# Changes to a minibinder against a Streptomyces SMI1/KNR4 family protein

Target, a Streptomyces SMI1/KNR4 family protein: MNNHIETLRALLPLGEPRGGRMDWGRVEAGICSSLPRDYKELIDSCGGGLVDEYLLLLEPGSSHRAYDLERVLGQRLEANEILWDLEPPPPEVTEDNARLIPWATTDNGEYLYWAAAKGVPPEEWRVLINDASSTVWETYGMTCTEFLASVLNRNITSNILWSRFPLEEHTFRSVREM

Starting binder: MEKEDAANKIIEAAESAEDDDDFEEAQKFLKKLYKKGLLDNTEYSRKLIIIILSAGAHQYERVKKIIRELKKEED

Co-folded model of the target and the binder:
């Protein structure tokens, strides 16, 4: 069992475990990429939802369009095609040939990605954060569950994410309740 | 379409958005005009593109406020 998911359950009111498991084979075929095991476990456990009224944890095929990883991925690919004409992409894209796969967004236009570098196992992908103006990047050598647990515990602080995040009293609102 | 006119049309589309679908259409319209070379290379147009394309569709009300601030800076 993933240690960071247990930490997240202690910090967040994740609610009832999700009934049934996602067909990850179909999801991964549809996006033409494997996904990290810890992310799959997290989504199978709680689905997508809103963390601390700010961070949108994405879920493939979500009924809520803002939380649908597959939709956000397509939108980001199209947007970045233009935005990277205006602002340089991060070195993970230009030097490591990484594909950016979003796993969370925010209420303020920040995006959290994996840098899916070719030949790197998904469990070793780094977390990247892009600011709301698409000009500043942060990179973390962590899995998404480790990153989320660490920021909620205030063990790390992002200079990009909202300064009031995380909340003192953590919340989670499942997409199923929206 | 003149380039100044293109930026104004994009602003009109974004400001008139009443839901997520309207805003997604504004984003598609911007992408179409950009790919046709109809937006100039001014700082104003660059900021407009970034504001509209960086946002998720659910944030259209916030984007409208940011566009108003951008318009004040331009004059």

All structures and binding outcomes below were computed, and none was measured.

## E to A at position 24, I to L at 49, I to V at 50, Q to Y at 59

Binder E24 formed salt bridges with target R65 and R71, I49 and I50 lay against target L86 and L83 respectively, and Q59 hydrogen-bonded to the target's D107 backbone. With these changes, the binder was expected to bind far less tightly than the starting design, which remained the reference. No reliable pose emerged, leaving the cause unclear.

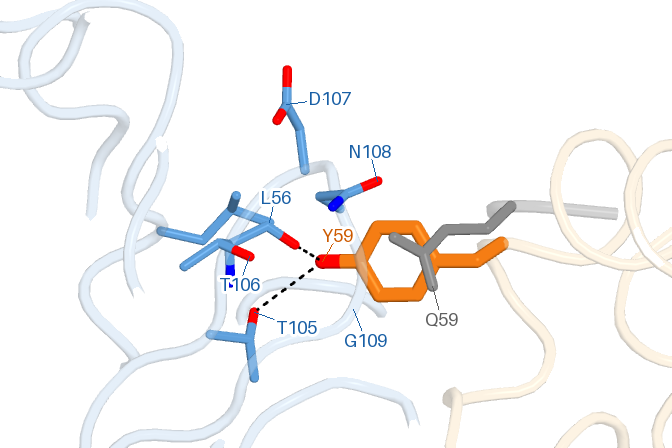
Q to Y at position 59 near target T106–G109, with the old side chain gray, the new one orange and target residues blue. Here and below, any dashes link polar atoms that lie close in one sampled model; the description keeps to bonds found in a majority of the models.

## A to Y at position 55, G to P at 56, Q to N at 59

In the binder's loop, A55 and G56 only grazed target Y111, while Q59 bonded to target D107. Basically, these changes pushed predicted binding upward, and the mutant became the reference. Y55 packed against target G109, A132 and S133, P56 against Y111, and N59 hydrogen-bonded to the T106 and G109 backbone. Added surface and a stiffer loop may both have helped.

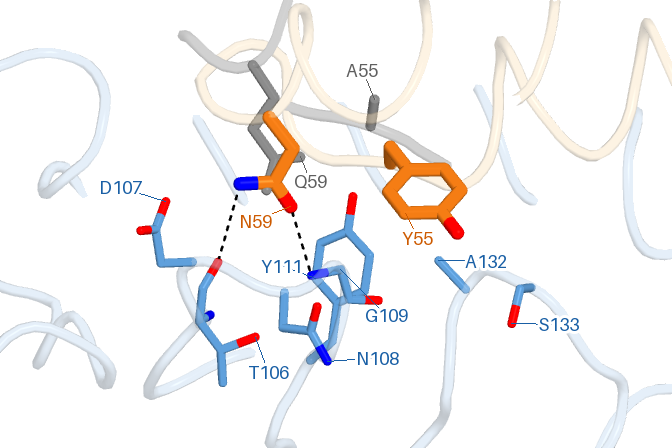
Q to N at position 59 and A to Y at 55, near target T106–G109, Y111 and A132.

## E to T at position 24, S to G at 54

Binder E24 paired with target R65 and R71, and S54 touched target Y111 and A132. As long as both changes were included, the binder was predicted to outbind the reference, so they were carried forward. T24 hydrogen-bonded to target R71 and Q75, while binder D20 and D21 gained salt bridges to R71. G54 added a backbone hydrogen bond to target R76. Smaller side chains perhaps allowed closer seating.

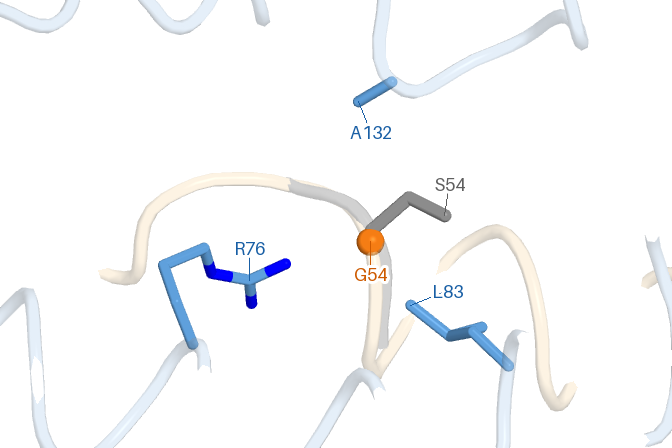
S to G at position 54, near target R76, L83 and A132.

## K to R at position 35, P to I at 56, H to I at 58

Binder K35 paired with target E81, P56 rested on target Y111, and H58 hydrogen-bonded to target T105 and T106. Against the reference, this mutant was a much weaker predicted binder and was dropped. Its placement was uncertain, but isoleucine offers neither proline's rigidity nor histidine's polar ring.

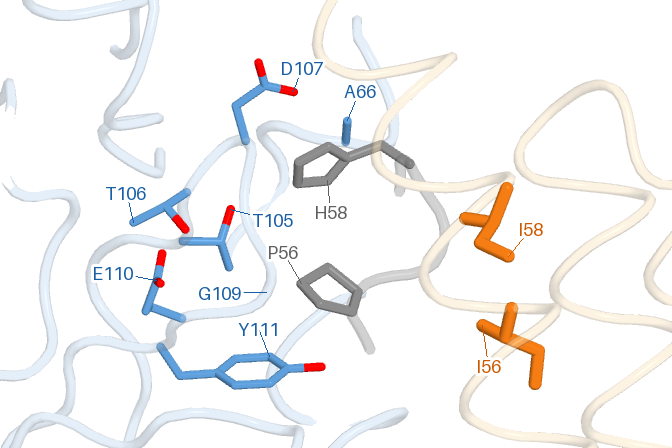
H to I at position 58 and P to I at 56, overlaid on the reference pose near target T105, T106 and Y111.

## I to W at position 50, N to K at 59, R to Y at 62

Binder I50 brushed target L83, N59 bonded to the target backbone, and R62 to target N108. What these changes did to predicted binding was weaken it, and the reference stood. W50 gained packing and K59 paired with target D107, but Y62 had no lasting contact. Losing the bonds to target T106, G109 and N108 probably outweighed the gains.

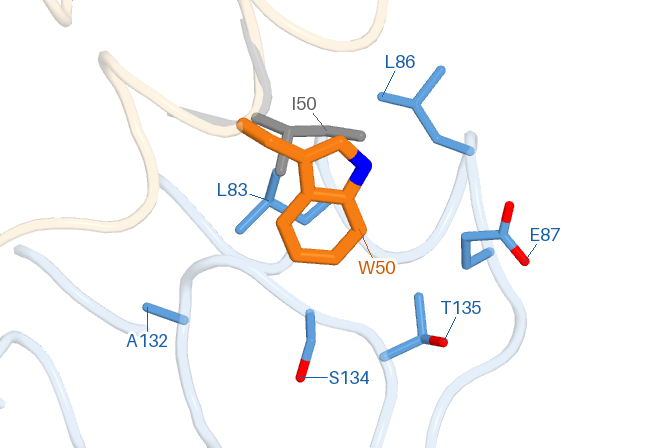
I to W at position 50, near target L83, E87, A132 and T135.

## D to Q at position 20, K to E at 31, I to R at 50, E to L at 74

Binder D20 paired with target R71 and K31 with target E78; I50 made glancing contacts and E74 none that persisted. With these changes, the binder was expected to bind about as tightly, and none was kept. Both salt bridges disappeared, though E31 still packed against target E78 and I82. A new bridge from R50 to target E87 replaced binder R46's. The two lost pairs appeared dispensable.

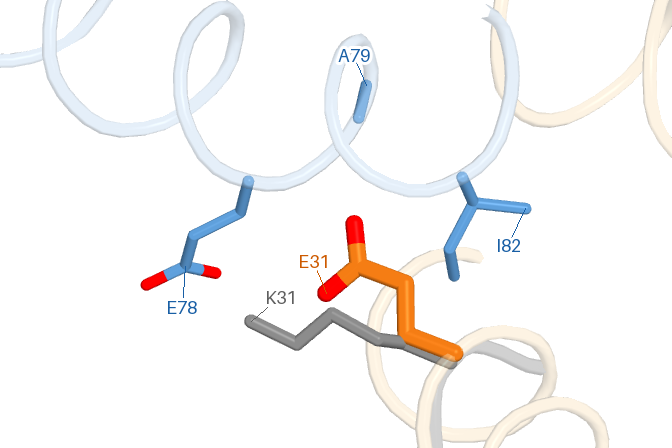
K to E at position 31, near target E78, A79 and I82.

## D to E at position 20, Y to F at 34, K to G at 35

Binder D20 paired with target R71, Y34 touched target I82 and D85, and K35 paired with target E81. Basically, this set pushed predicted binding downward and was discarded. E20 kept its bridge, but F34 lost the D85 hydrogen bond and G35 lost contact. Those losses, or glycine loosening the helix, could explain it.

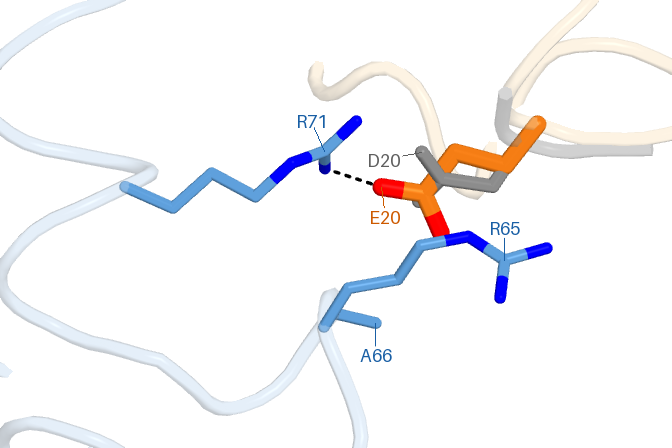
D to E at position 20, near target R65, A66 and R71.

## K to R at position 31, R to L at 46, Y to F at 55, N to L at 59

Binder K31 and R46 paired with target E78 and E87 respectively, while Y55 and N59 lay against target G109. As long as these changes were included, the binder was predicted to fall far below the reference, which stayed. No dependable pose formed; leucine's inability to replace N59's side-chain hydrogen bonds was one possible cause.

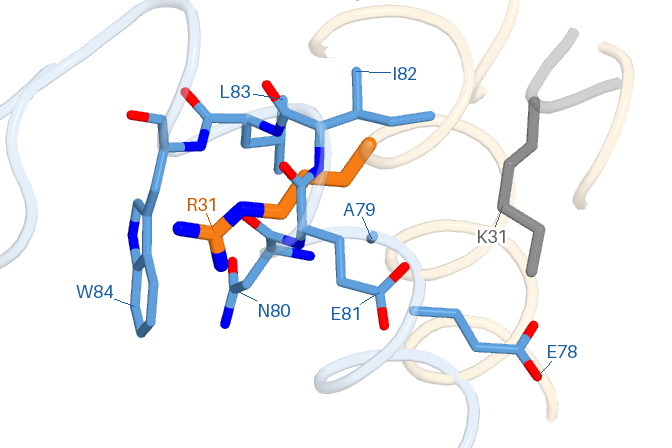
K to R at position 31, overlaid on the reference pose near target E78 and I82.

## D to N at position 20, K to N at 31, L to F at 53, Y to I at 55

Binder D20 and K31 bridged to target R71 and E78, L53 packed against target I82 and L83, and Y55 against target A132. This mutant was a far weaker predicted binder than the reference and was set aside. It could not be placed reliably, though reshaping two packing residues may have spoiled the fit.

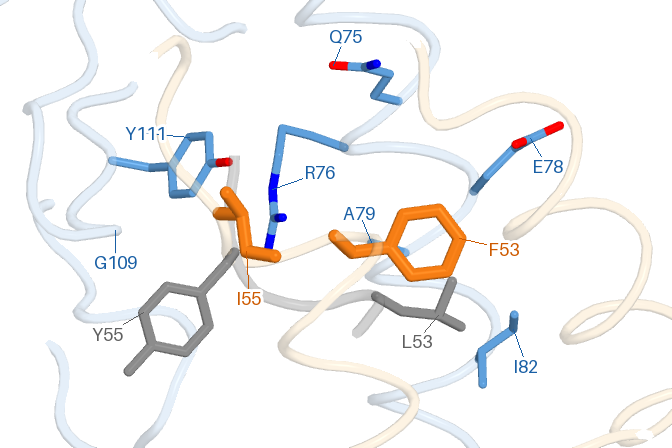
L to F at position 53 and Y to I at 55, near target R76, I82 and Y111.

## D to Q at position 20, K to E at 31, I to V at 49, L to F at 70

Binder D20 and K31 bridged to target R71 and E78, I49 touched target L86, and L70 had no lasting target contact. What these changes did to predicted binding was strengthen it, making this the reference. V49 still touched target L86, now joined by binder R46, and binder K35 gained a bridge to target E78. F70 stayed off the interface. The first two changes had appeared in a neutral mutant, hinting that V49 or F70 mattered, but neither was isolated.

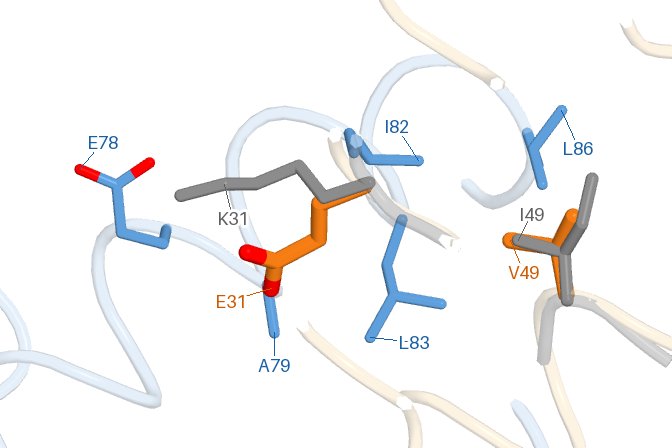
K to E at position 31 and I to V at 49, near target E78, I82 and L86.

## R to Q at position 46, I to K at 50, A to P at 57

Binder R46 touched target L86, I50 packed against target L83 and E87, and A57 had no stable contact. With these changes, the binder was expected to bind about equally, leaving the reference unchanged. Q46 kept its packing but lost a hydrogen bond, K50 bridged to target E87, and P57 touched target Q75. Gains and losses may have cancelled.

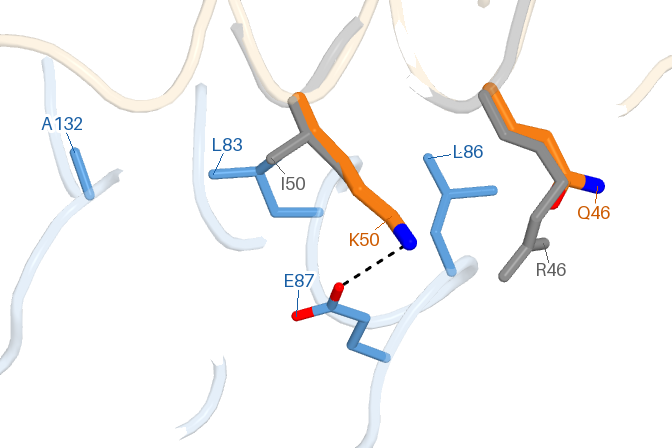
I to K at position 50 and R to Q at 46, near target L83, L86 and E87.

## E to T at position 2, E to K at 25, K to R at 35

Binder E2 and E25 had no persistent target contacts, while K35 bridged to target E78 and E81. Basically, these changes pushed predicted binding sharply downward and were dropped. No trustworthy pose emerged. Since arginine preserves lysine's charge, the contacts did not explain the loss.

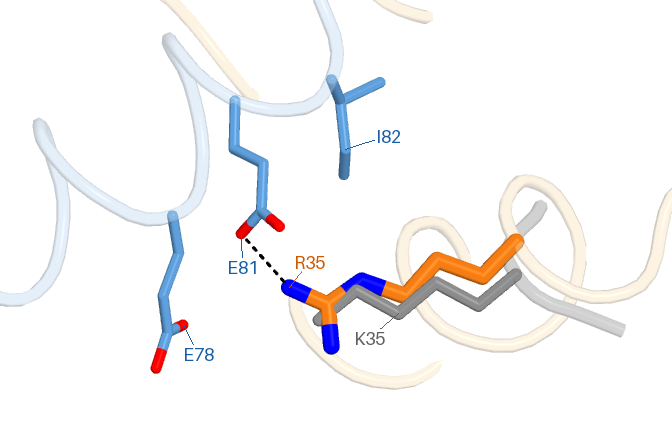
K to R at position 35, near target E78, E81 and I82.

## I to K at position 50, E to L at 74

Binder I50 packed against target L83 and E87; E74 lay off the interface. As long as these changes were included, predicted binding tracked the reference closely, and neither was kept. K50 traded the L83 contact for a bridge to target E87, apparently an even exchange, and L74 stayed clear.

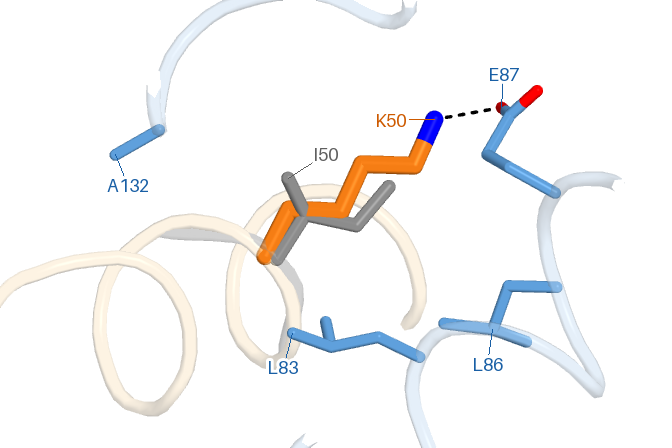
I to K at position 50, near target L83, L86 and E87.

## R to V at position 46, V to L at 49, N to H at 59

Binder R46 and V49 touched target L86, and N59 bonded to target T106 and G109. Against the reference, this mutant was a much weaker predicted binder and went no further. Its pose was unresolved. Both L49 mutants had fared badly, but both also altered position 59.

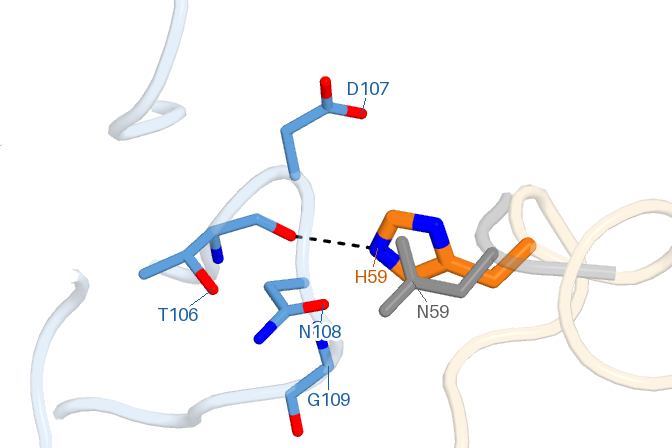
N to H at position 59, near target T106–G109.

## Y to I at position 34, R to Y at 46, P to W at 56, R to H at 62

Binder Y34, R46, P56 and R62 touched target I82, L86, Y111 and N108 respectively. What these changes did to predicted binding was weaken it greatly, so the reference held. No credible pose remained, perhaps because four contact points were disturbed together.

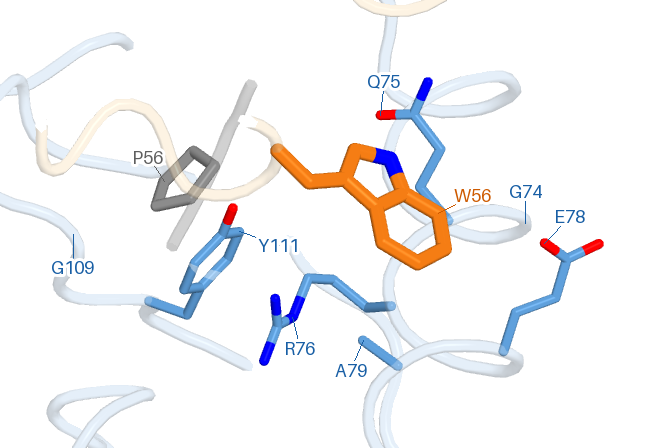
P to W at position 56, near target R76, G109 and Y111.

## E to Q at position 31, Y to K at 34, N to Q at 59

Binder E31 and Y34 packed against target I82, Y34 also bonded to target D85, and N59 to target T106 and G109. With these changes, the binder was expected to bind far less tightly, and they were discarded. Q31 and K34 still touched I82, but the D85 bond vanished. Q59 gained contacts while binder Y55 lost its bond to target Y111, suggesting that the longer amide displaced the loop.

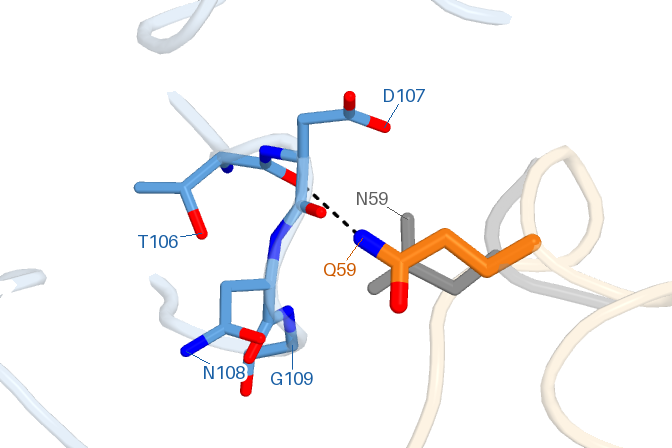
N to Q at position 59, near target T106–G109.

## D to F at position 21, K to Y at 35, P to L at 56

Binder D21 bridged to target R65 and R71, K35 to target E78 and E81, and P56 rested on target Y111. Basically, this set pushed predicted binding steeply downward and was dropped. The pose was unreliable; removing charged partners from two patches plausibly contributed.

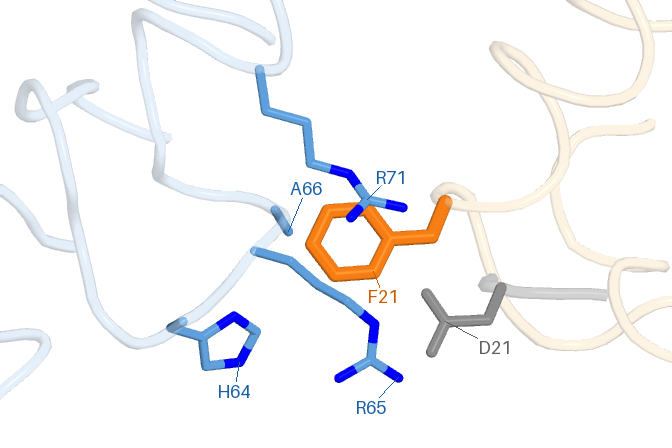
D to F at position 21, overlaid on the reference pose near target R65 and R71.

## G to S at position 54, P to G at 56

Binder G54 and P56 both touched target Y111. As long as these reversions were included, the binder was predicted to trail the reference badly, and neither was kept. No convincing pose formed. The starting design had tolerated both residues, so the revised loop may have depended on a compact, rigid turn.

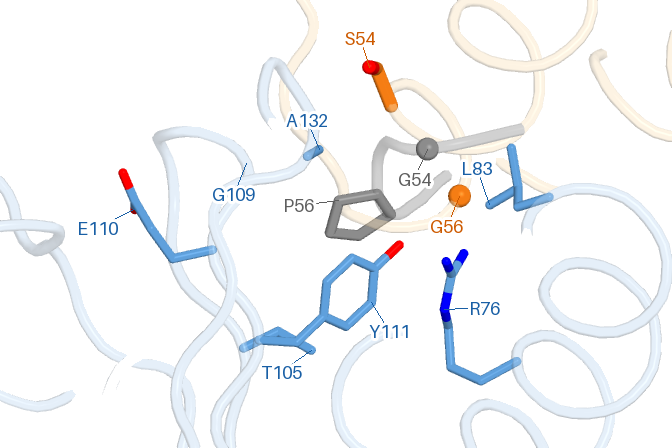
P to G at position 56 and G to S at 54, overlaid on the reference pose near target R76, G109 and Y111.

## The resulting design

The best design was the reference that introduced Q20, E31, V49 and F70. It also carried T24, G54, Y55, P56 and N59, and was predicted to bind far better than the start.

Final binder: MEKEDAANKIIEAAESAEDQDDFTEAQKFLEKLYKKGLLDNTEYSRKLVIIILGYPAHNYERVKKIIREFKKEED

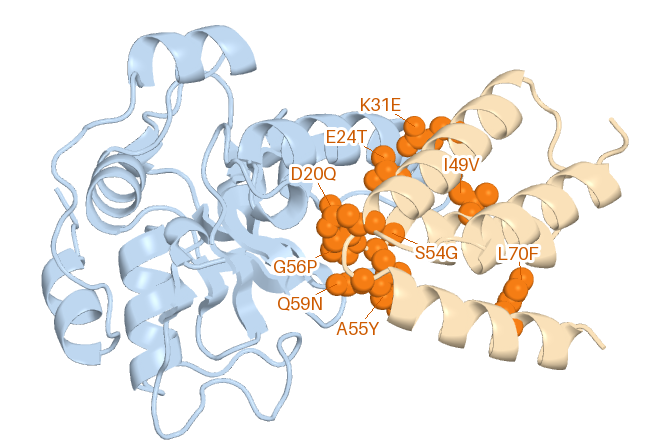
The final complex, with the target pale blue, the binder pale orange and side chains differing from the start as orange spheres.

## What the predictions favored

The predictions favored a binder loop fitted against target T105–Y111 and A132: tiny G54, aromatic Y55, rigid P56, and hydrogen bonds from H58, N59 and R62. Along the target's I82, L83 and L86, they favored hydrophobic packing from binder Y34, V49, I50 and L53, with Y34's hydroxyl reaching target D85. Binder D21 supplied negative charge to target R65 and R71, helped by small, polar T24, while binder K35 supplied positive charge to target E78 and E81.

Binder positions 20, 31 and 50 tolerated changes in charge, and salt bridges from 50 to target E87 brought no evident gain. The predictions argued against replacing binder Y34, K35, P56 or N59, even with similar residues. Because every mutant combined changes, these preferences remained inferences from groups of changes.